# Side-chain changes in a nanobody against a Bacillales helix-turn-helix protein

An arginine stands out on the target, a helix-turn-helix protein from Bacillales, its long charged side chain set among the leucines and isoleucines of a largely helical site. The binder is a 118-residue nanobody. Every structure and outcome described here is computed, and none comes from a binding experiment.

Target sequence: MDLRFGRCRLPEHLNRLKMSQSEFAIRLGVSKSMVSQYMTGEKKFSLLKAKIAADILGIHIEDLYEWVLFKNGKR

Starting nanobody: QVQLQESGGGLVQPGGSLRLSCAASGSTSSINMMGWYRQVPGKERELVATITRYGITGFADSARGRFTISRGNAKNTVYLQMNNLKPEDTAVYYCWSWTARGGSTDTWGQGTQVTVSS

Modelled complex:
Amino acid sequence: MDLRFGRCRLPEHLNRLKMSQSEFAIRLGVSKSMVSQYMTGEKKFSLLKAKIAADILGIHIEDLYEWVLFKNGKR
Amino acid sequence: QVQLQESGGGLVQPGGSLRLSCAASGSTSSINMMGWYRQVPGKERELVATITRYGITGFADSARGRFTISRGNAKNTVYLQMNNLKPEDTAVYYCWSWTARGGSTDTWGQGTQVTVSS
Repeated sequence: MDLRFGRCRLPEHLNRLKMSQSEFAIRLGVSKSMVSQYMTGEKKFSLLKAKIAADILGIHIEDLYEWVLFKNGKR
Repeated sequence: QVQLQESGGGLVQPGGSLRLSCAASGSTSSINMMGWYRQVPGKERELVATITRYGITGFADSARGRFTISRGNAKNTVYLQMNNLKPEDTAVYYCWSWTARGGSTDTWGQGTQVTVSS
């Protein structure tokens, strides 16, 4: 079994909180373009940024992503 | 509940400095983040600066490089140091706290007026 990142769940959390990407970017200390890259999966949160993001969003770190299990050798 | 009390606003000339203070009381252990918003009459409040409970800061572009945000020794007080003030910084400044527990809640202070005028 191989654990992989699934879809970034940032869009759902921002929608739930009615928080704009611009406001989230300020709170996280990154550019708005970086937030967009997190949302598309172009970039992954580092562990430190994930902790800060989770604190901002009121979630656990693991709630930033879907998580996918793949069977070894078959995918 | 959390209560917020601001102080430190006033009238300054362009290029001057002010330090705003905000003291939090009540259920402060649940606060995830504190910061400052500002509002010009007829416009929506805009986020100026934030600080997490871990001391990580964030700033709007309009504040970056001119403003700093910090916590006091008791961790229930935050300060906004505003330097090189410009007329466009004139607004009511609101202290703000963010609690993620139980469905996430904003708490707001009463506001303190900052006026930058020559």

Numbering is sequential along each chain and follows no antibody scheme. Target residues are always labelled as such, and all others belong to the nanobody.

In the starting model, target Arg27 meets Met33 of CDR1, Trp96 of CDR3 and framework Tyr37, which also hydrogen-bonds to target Glu23. CDR2 lies along target Lys51, Ile52 and Asp55, while Trp98 reaches target Leu17 and the backbone of target Ile56. In each round a script changes the template, meaning the best design so far, and only an improvement replaces it.

## Round 1: tryptophan in place of Tyr54, arginine in place of Gly58

Both changes add bulk to CDR2, where Tyr54 rests against target Lys51 and Gly58 grazes target Ile26. The variant is a poorer predicted binder. It cannot be placed reliably on the target, so its contacts are unknown and neither change can be singled out.

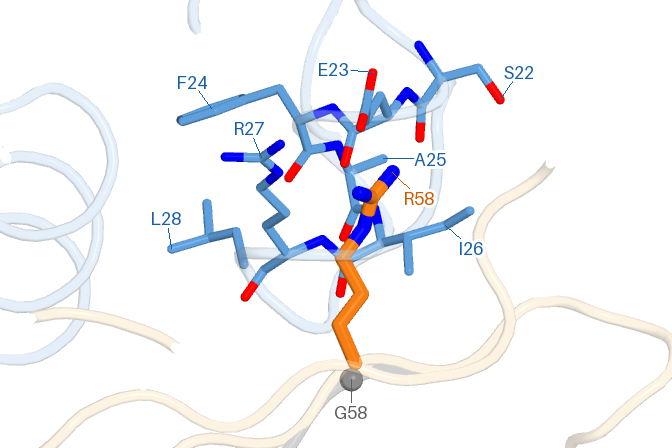
Arginine (orange) in place of Gly58 (gray), with the variant laid onto the template's pose beside target residues Ser22 to Leu28 (blue). The close-ups each come from a single predicted structure, whose polar contacts are dashed; the text goes by what most predictions agree on, which may be fewer bonds.

## Round 2: tyrosine in place of Met33, methionine in place of Ile56

Tyrosine replaces a methionine that contacts target Arg27 and Ile56, and methionine replaces the nanobody's own Ile56, which meets target Ile52. Predicted affinity is lower. No dependable binding geometry emerges. A rigid ring may fit poorly where flexible Met33 sits, although the second change could also be responsible.

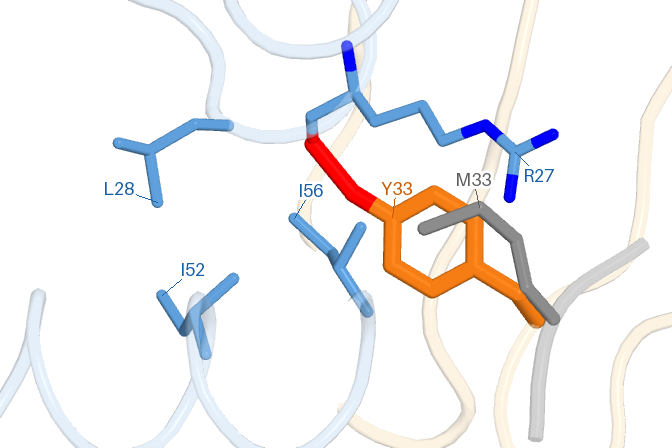
Tyrosine in place of Met33, with target Arg27, Leu28, Ile52 and Ile56.

## Round 3: lysine in place of Thr52, histidine in place of Arg53

Of these CDR2 neighbours, Thr52 brushes target Ile52 and Arg53 forms a salt bridge with target Asp55. Together the changes are predicted to destabilize the complex. The nanobody's position becomes uncertain, leaving open whether the long lysine, the histidine or both are at fault.

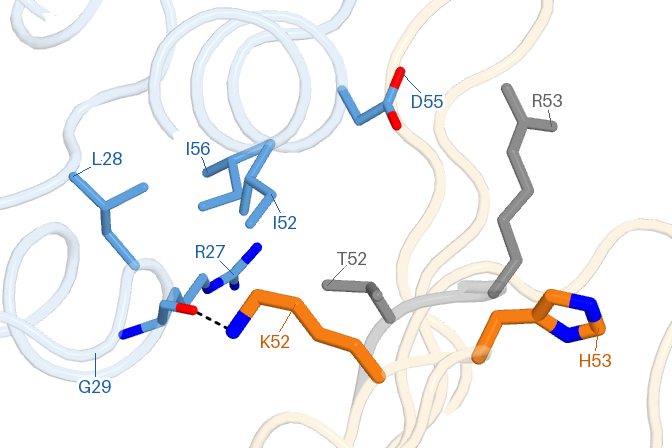
Lysine and histidine in place of Thr52 and Arg53, near target Arg27, Ile52, Asp55 and Ile56.

## Round 4: leucine in place of Arg53

Leucine removes the positive charge that pairs with target Asp55. Predicted affinity is essentially unchanged, and the template keeps its arginine. Leu53 makes no consistent contact with the target, which suggests that the salt bridge contributes little overall, as is common where water competes for both charges.

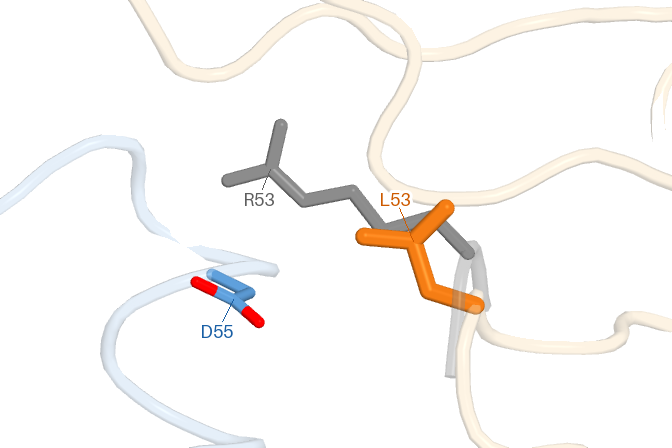
Leucine in place of Arg53, with target Asp55.

## Round 5: proline in place of Asn32, phenylalanine in place of Tyr54

Proline enters CDR1 where Asn32 just reaches target Asp55, while phenylalanine removes the hydroxyl from the ring lying against target Lys51. The modelled interface improves, and both changes join the template.

Pro32 still only skims target Asp55, and Phe54 now lies against that residue. Thr52 and Trp98 gain packing with target Ile56, as does Ala100 with target Leu17. Hydrogen bonds are lost from Tyr37 to target Glu23 and from Trp98 to the backbone of target Ile56. Closer nonpolar packing seems to outweigh those bonds, though this round cannot divide the credit between the changes.

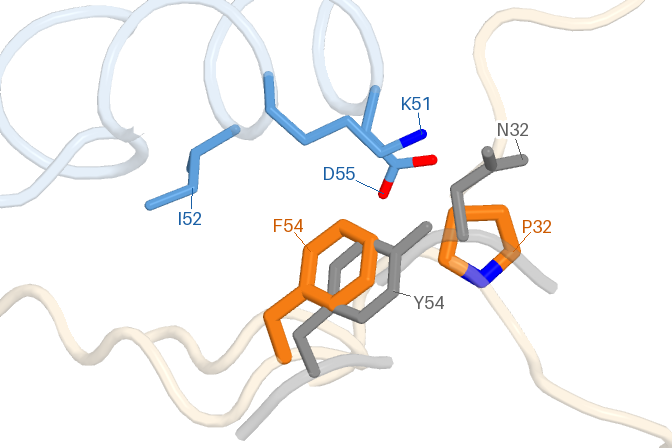
Proline and phenylalanine in place of Asn32 and Tyr54, with target Lys51, Ile52 and Asp55.

## Round 6: serine in place of Thr50, methionine in place of Phe59

Both original CDR2 residues lightly touch target Ile26, and Thr50 also grazes target Arg27. The pair of changes is expected to reduce affinity.

These light contacts persist, and Tyr37 gains hydrogen bonds to target Glu23 and Arg27. However, packing is lost between Thr52 and target Ile56 and between Phe54 and target Asp55, and Arg53 approaches the like charge of target Lys51. An unfavourable shift of CDR2 is a plausible cause.

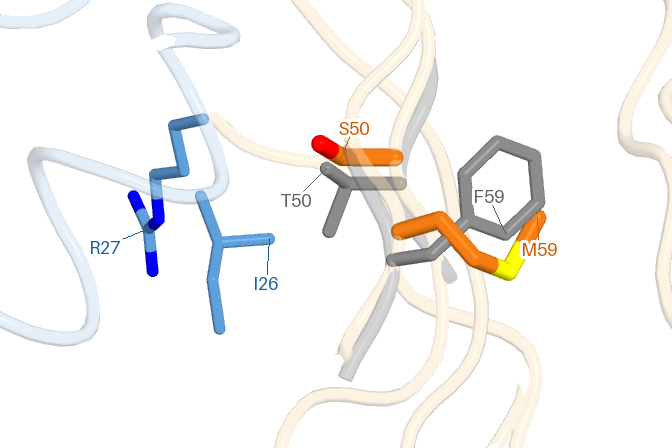
Serine and methionine in place of Thr50 and Phe59, with target Ile26 and Arg27.

## Round 7: serine in place of Ala100

Serine adds a hydroxyl to the CDR3 methyl group that nestles against target Leu17 and Leu57. Predicted affinity is much lower, and the complex has no well-defined arrangement. The hydroxyl would probably have to shed water beside two leucine side chains that offer no hydrogen bond in return.

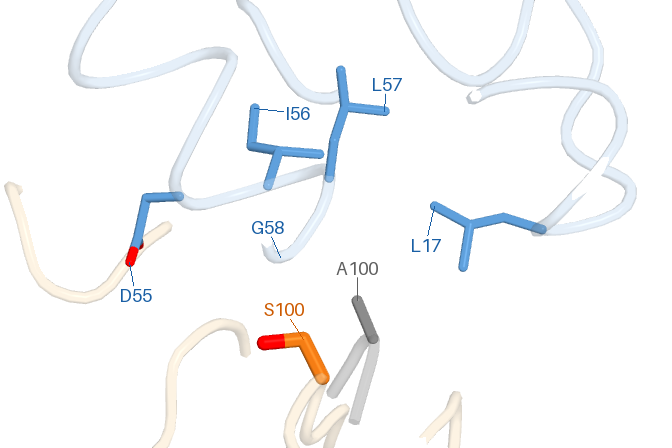
Serine in place of Ala100, overlaid on the template's pose near target Leu17, Ile56 and Leu57.

## Round 8: alanine in place of Thr57

Alanine trims a CDR2 residue that has only glancing contact with target Ile26 and Gly29. The result is a better predicted binder and becomes the template. Ala57 keeps the same faint contacts, while Phe54 gains packing against target Ile52. The benefit may be indirect, with a smaller side chain letting the loop settle.

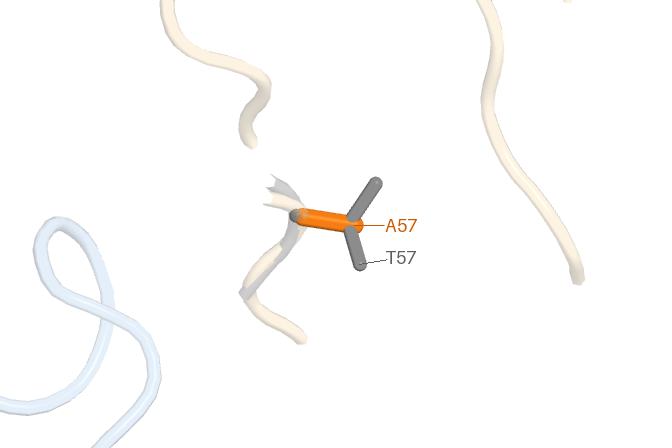
Alanine in place of Thr57, with no target residue near enough to be drawn.

## Round 9: histidine in place of Pro32

Histidine brings a larger side chain and a freer backbone to a position at the fringe of target Asp55. The modelled interface deteriorates sharply.

His32 touches that aspartate just as lightly. Tyr37 regains its bond to target Glu23, but Thr52 loses its packing with target Ile56, and Ala100 with target Leu17 and Leu57. Proline may therefore work by holding a loop shape that supports contacts elsewhere.

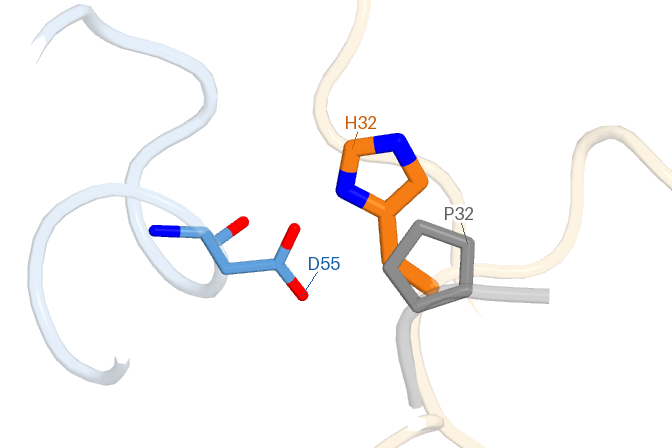
Histidine in place of Pro32, with target Asp55.

## Round 10: proline in place of Gly58

The most constrained residue replaces the most flexible, at a point where CDR2 skims target Ile26. This is predicted to destabilize the complex severely. No reliable placement is found, perhaps because the backbone needs a conformation or a clearance that glycine allows and proline does not.

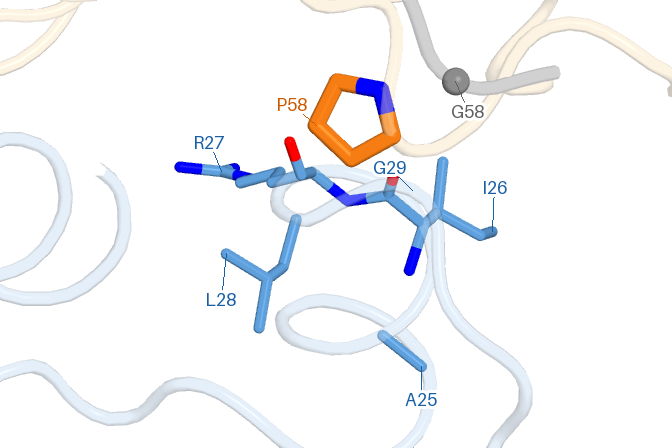
Proline in place of Gly58, overlaid on the template's pose beside target Ala25 to Gly29.

## Round 11: serine in place of Gly103

Serine adds a small side chain where CDR3 just reaches target Leu17. Predicted affinity is lower. Ser103 has no lasting contact with the target, and Phe54 loses its packing against target Lys51. The local contacts do not explain this distant loss, though an altered loop might tilt the nanobody.

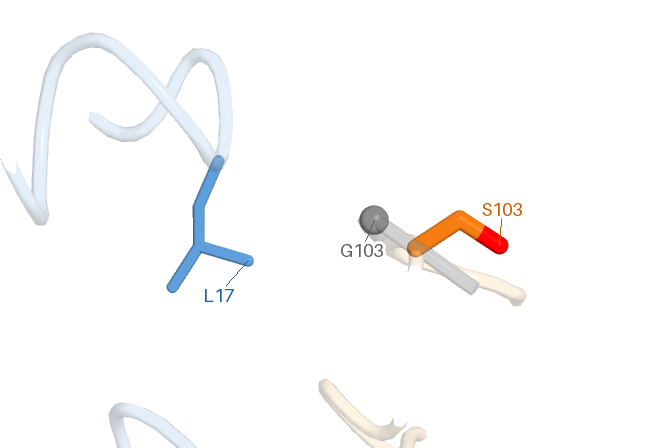
Serine in place of Gly103, with target Leu17.

## Round 12: tyrosine in place of Phe54

Tyrosine restores the original hydroxyl to a ring that now spans target Lys51, Ile52 and Asp55. The reversion gives a poorer predicted binder. Tyr54 retains only target Asp55, and Arg53 loses its packing against that residue. With this position isolated, the likely reading is that a hydroxyl hinders the ring's fit against the nonpolar parts of the helix.

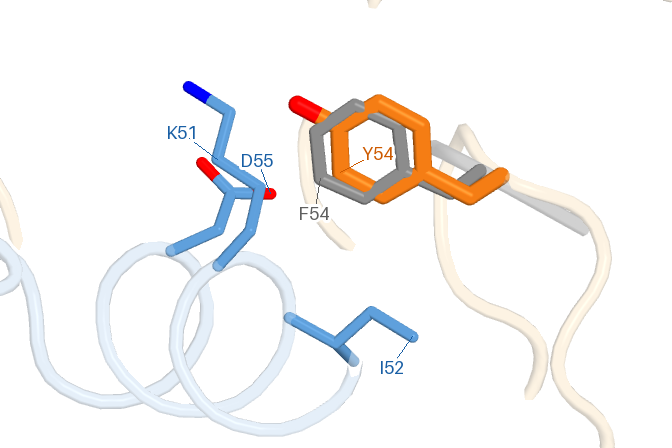
Tyrosine in place of Phe54, with target Lys51, Ile52 and Asp55.

## Round 13: tyrosine in place of Trp98

A smaller aromatic replaces the CDR3 tryptophan that contacts target Leu17, Met19, Arg27 and Ile56. The change is expected to reduce affinity greatly. The model gives no trustworthy geometry, and a single ring presumably cannot cover the surface that the indole bridges.

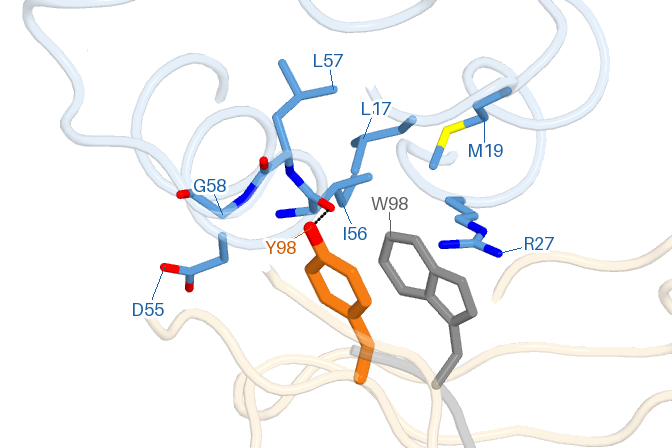
Tyrosine in place of Trp98, with target Leu17, Met19, Arg27 and Asp55 to Gly58.

## Round 14: tyrosine in place of both Phe54 and Trp98

This combination alters the ring on target Lys51, Ile52 and Asp55 together with the one on target Leu17, Met19, Arg27 and Ile56. Predicted affinity is far lower, and the binding mode is unresolved. Each change is unfavourable alone, and nothing suggests that one compensates for the other.

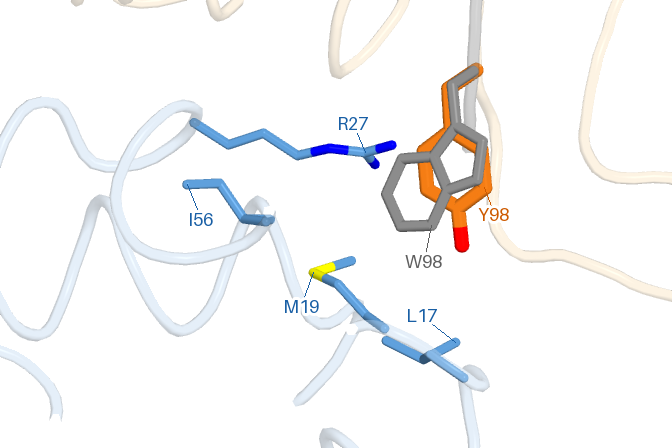
Tyrosine in place of Trp98, overlaid on the template's pose with target Leu17, Met19, Arg27 and Ile56.

## Round 15: methionine in place of Ala100

Methionine lengthens the nonpolar side chain that sits against target Leu17 and Leu57. The modelled interface deteriorates markedly.

Met100 lies against target Asp55 and Gly58 instead. Thr50 gains a hydrogen bond to the backbone of target Ile26, but Thr52 loses packing with target Ile56, as do Arg53 and Phe54 with target Asp55. Arg53 also nears the positive charge of target Lys51. Taken with the serine result, this suggests a spot that needs a side chain both small and nonpolar.

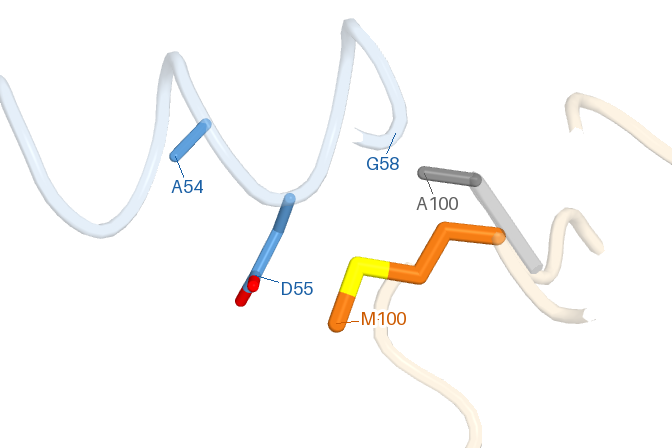
Methionine in place of Ala100, with the template laid onto the new pose near target Ala54, Asp55 and Gly58.

## Round 16: methionine in place of Trp98, glutamine in place of Gly103

Within CDR3, a flexible chain replaces the indole that covers target Leu17, Met19, Arg27 and Ile56, and glutamine replaces the glycine bordering target Leu17. The variant is a much poorer predicted binder and cannot be positioned with confidence. Both positions have proved sensitive alone, so either change could contribute.

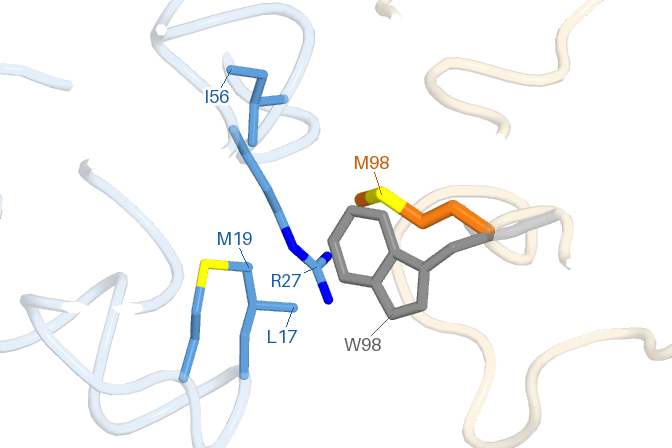
Methionine in place of Trp98, overlaid on the template's pose with target Leu17, Met19, Arg27 and Ile56.

## Round 17: asparagine in place of Pro32

The starting residue returns where proline grazes target Asp55. This reversion is predicted to destabilize the complex.

Asn32 hydrogen-bonds to the backbone of target Asp55, and Tyr37 to target Glu23, yet Ala100 loses its packing against target Leu17 and Leu57. Histidine causes the same loss, strengthening the inference that proline helps seat CDR3.

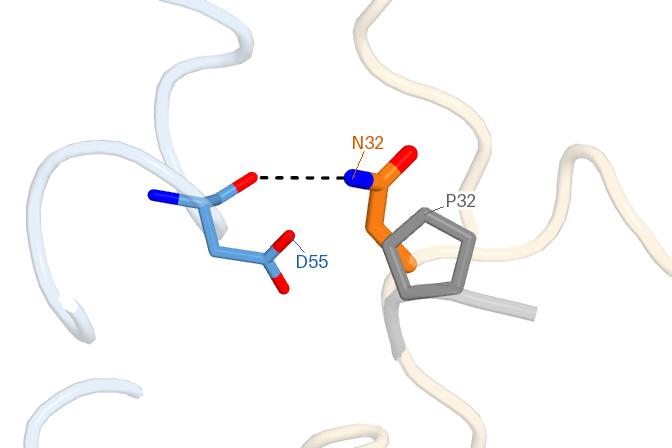
Asparagine in place of Pro32, with target Asp55.

## Round 18: valine in place of Thr50, lysine in place of Gly103

Valine removes the hydroxyl from a residue in light contact with target Ile26 and Arg27, while lysine adds length and charge where glycine brushes target Leu17. Predicted affinity is much lower. Without a credible model of the complex, the cause remains unassigned.

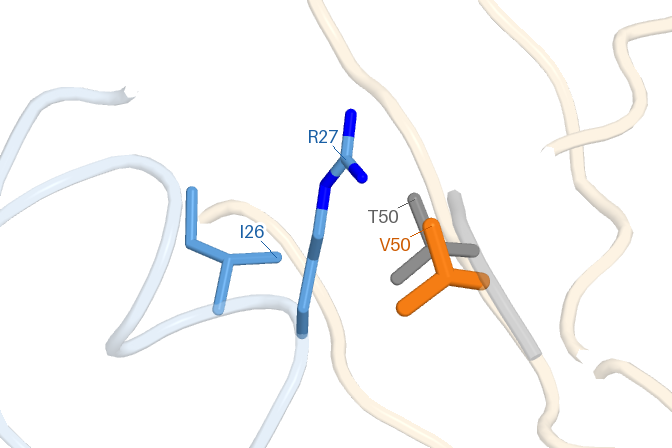
Valine in place of Thr50, with target Ile26 and Arg27.

## Round 19: threonine in place of Ile56

The nanobody's Ile56, which rests against target Ile52, gives way to a smaller, more polar residue with the same branching near the backbone. The change is expected to enhance affinity and is carried forward.

Thr56 makes only light contacts, with target Arg27, Leu28, Gly29 and Ile52. These do not clearly explain the gain, though a shorter side chain may fit more easily beside the end of the target helix.

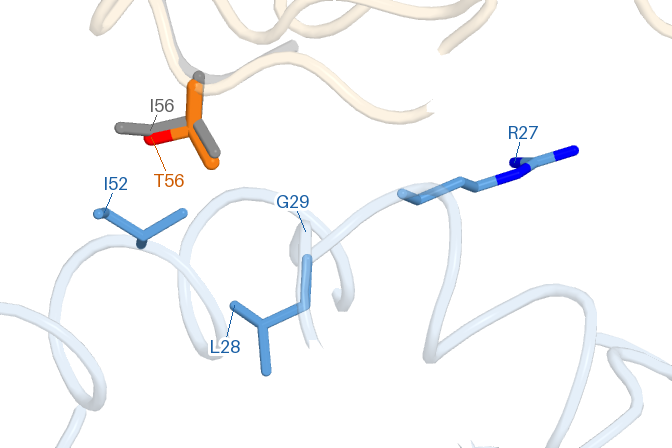
Threonine in place of the nanobody's Ile56, with target Arg27, Leu28, Gly29 and Ile52.

## The final design

The best design overall comes from round 19. It carries proline in place of Asn32, phenylalanine in place of Tyr54, threonine in place of Ile56 and alanine in place of Thr57. It is a far better predicted binder than the starting nanobody, although confidence in its modelled interface is only moderate.

Final sequence: QVQLQESGGGLVQPGGSLRLSCAASGSTSSIPMMGWYRQVPGKERELVATITRFGTAGFADSARGRFTISRGNAKNTVYLQMNNLKPEDTAVYYCWSWTARGGSTDTWGQGTQVTVSS

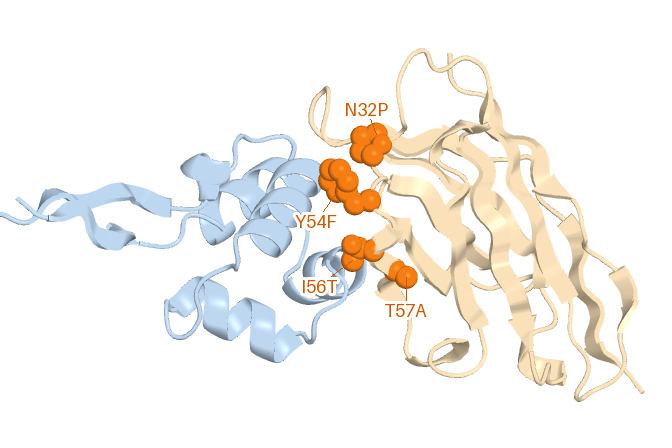
The whole final complex, with the target pale blue, the nanobody pale orange and the side chains that differ from the start as orange spheres.

## What this target wants from a binder

The predictions favor closely fitted nonpolar packing. In CDR3, that means a broad tryptophan at position 98 across target Leu17, Met19, Arg27 and Ile56, and a small alanine at 100 against target Leu17 and Leu57. In CDR2, it means phenylalanine at 54 along target Lys51, Ile52 and Asp55, with Thr52 against target Ile56. Met33 and Trp96 meet target Arg27 and Leu47 meets target Ile26, although none of these is tested alone. The salt bridge from Arg53 appears dispensable.

Around this core, the models prefer proline at 32, compact residues at 56 and 57, and the existing glycines at 58 and 103, probably for the way they shape and seat the loops. They disfavor a smaller residue at 98, a hydroxyl on the ring at 54, and added bulk or polarity at 100. They also argue against trading packing for hydrogen bonds, since every variant that makes that exchange has lower predicted affinity.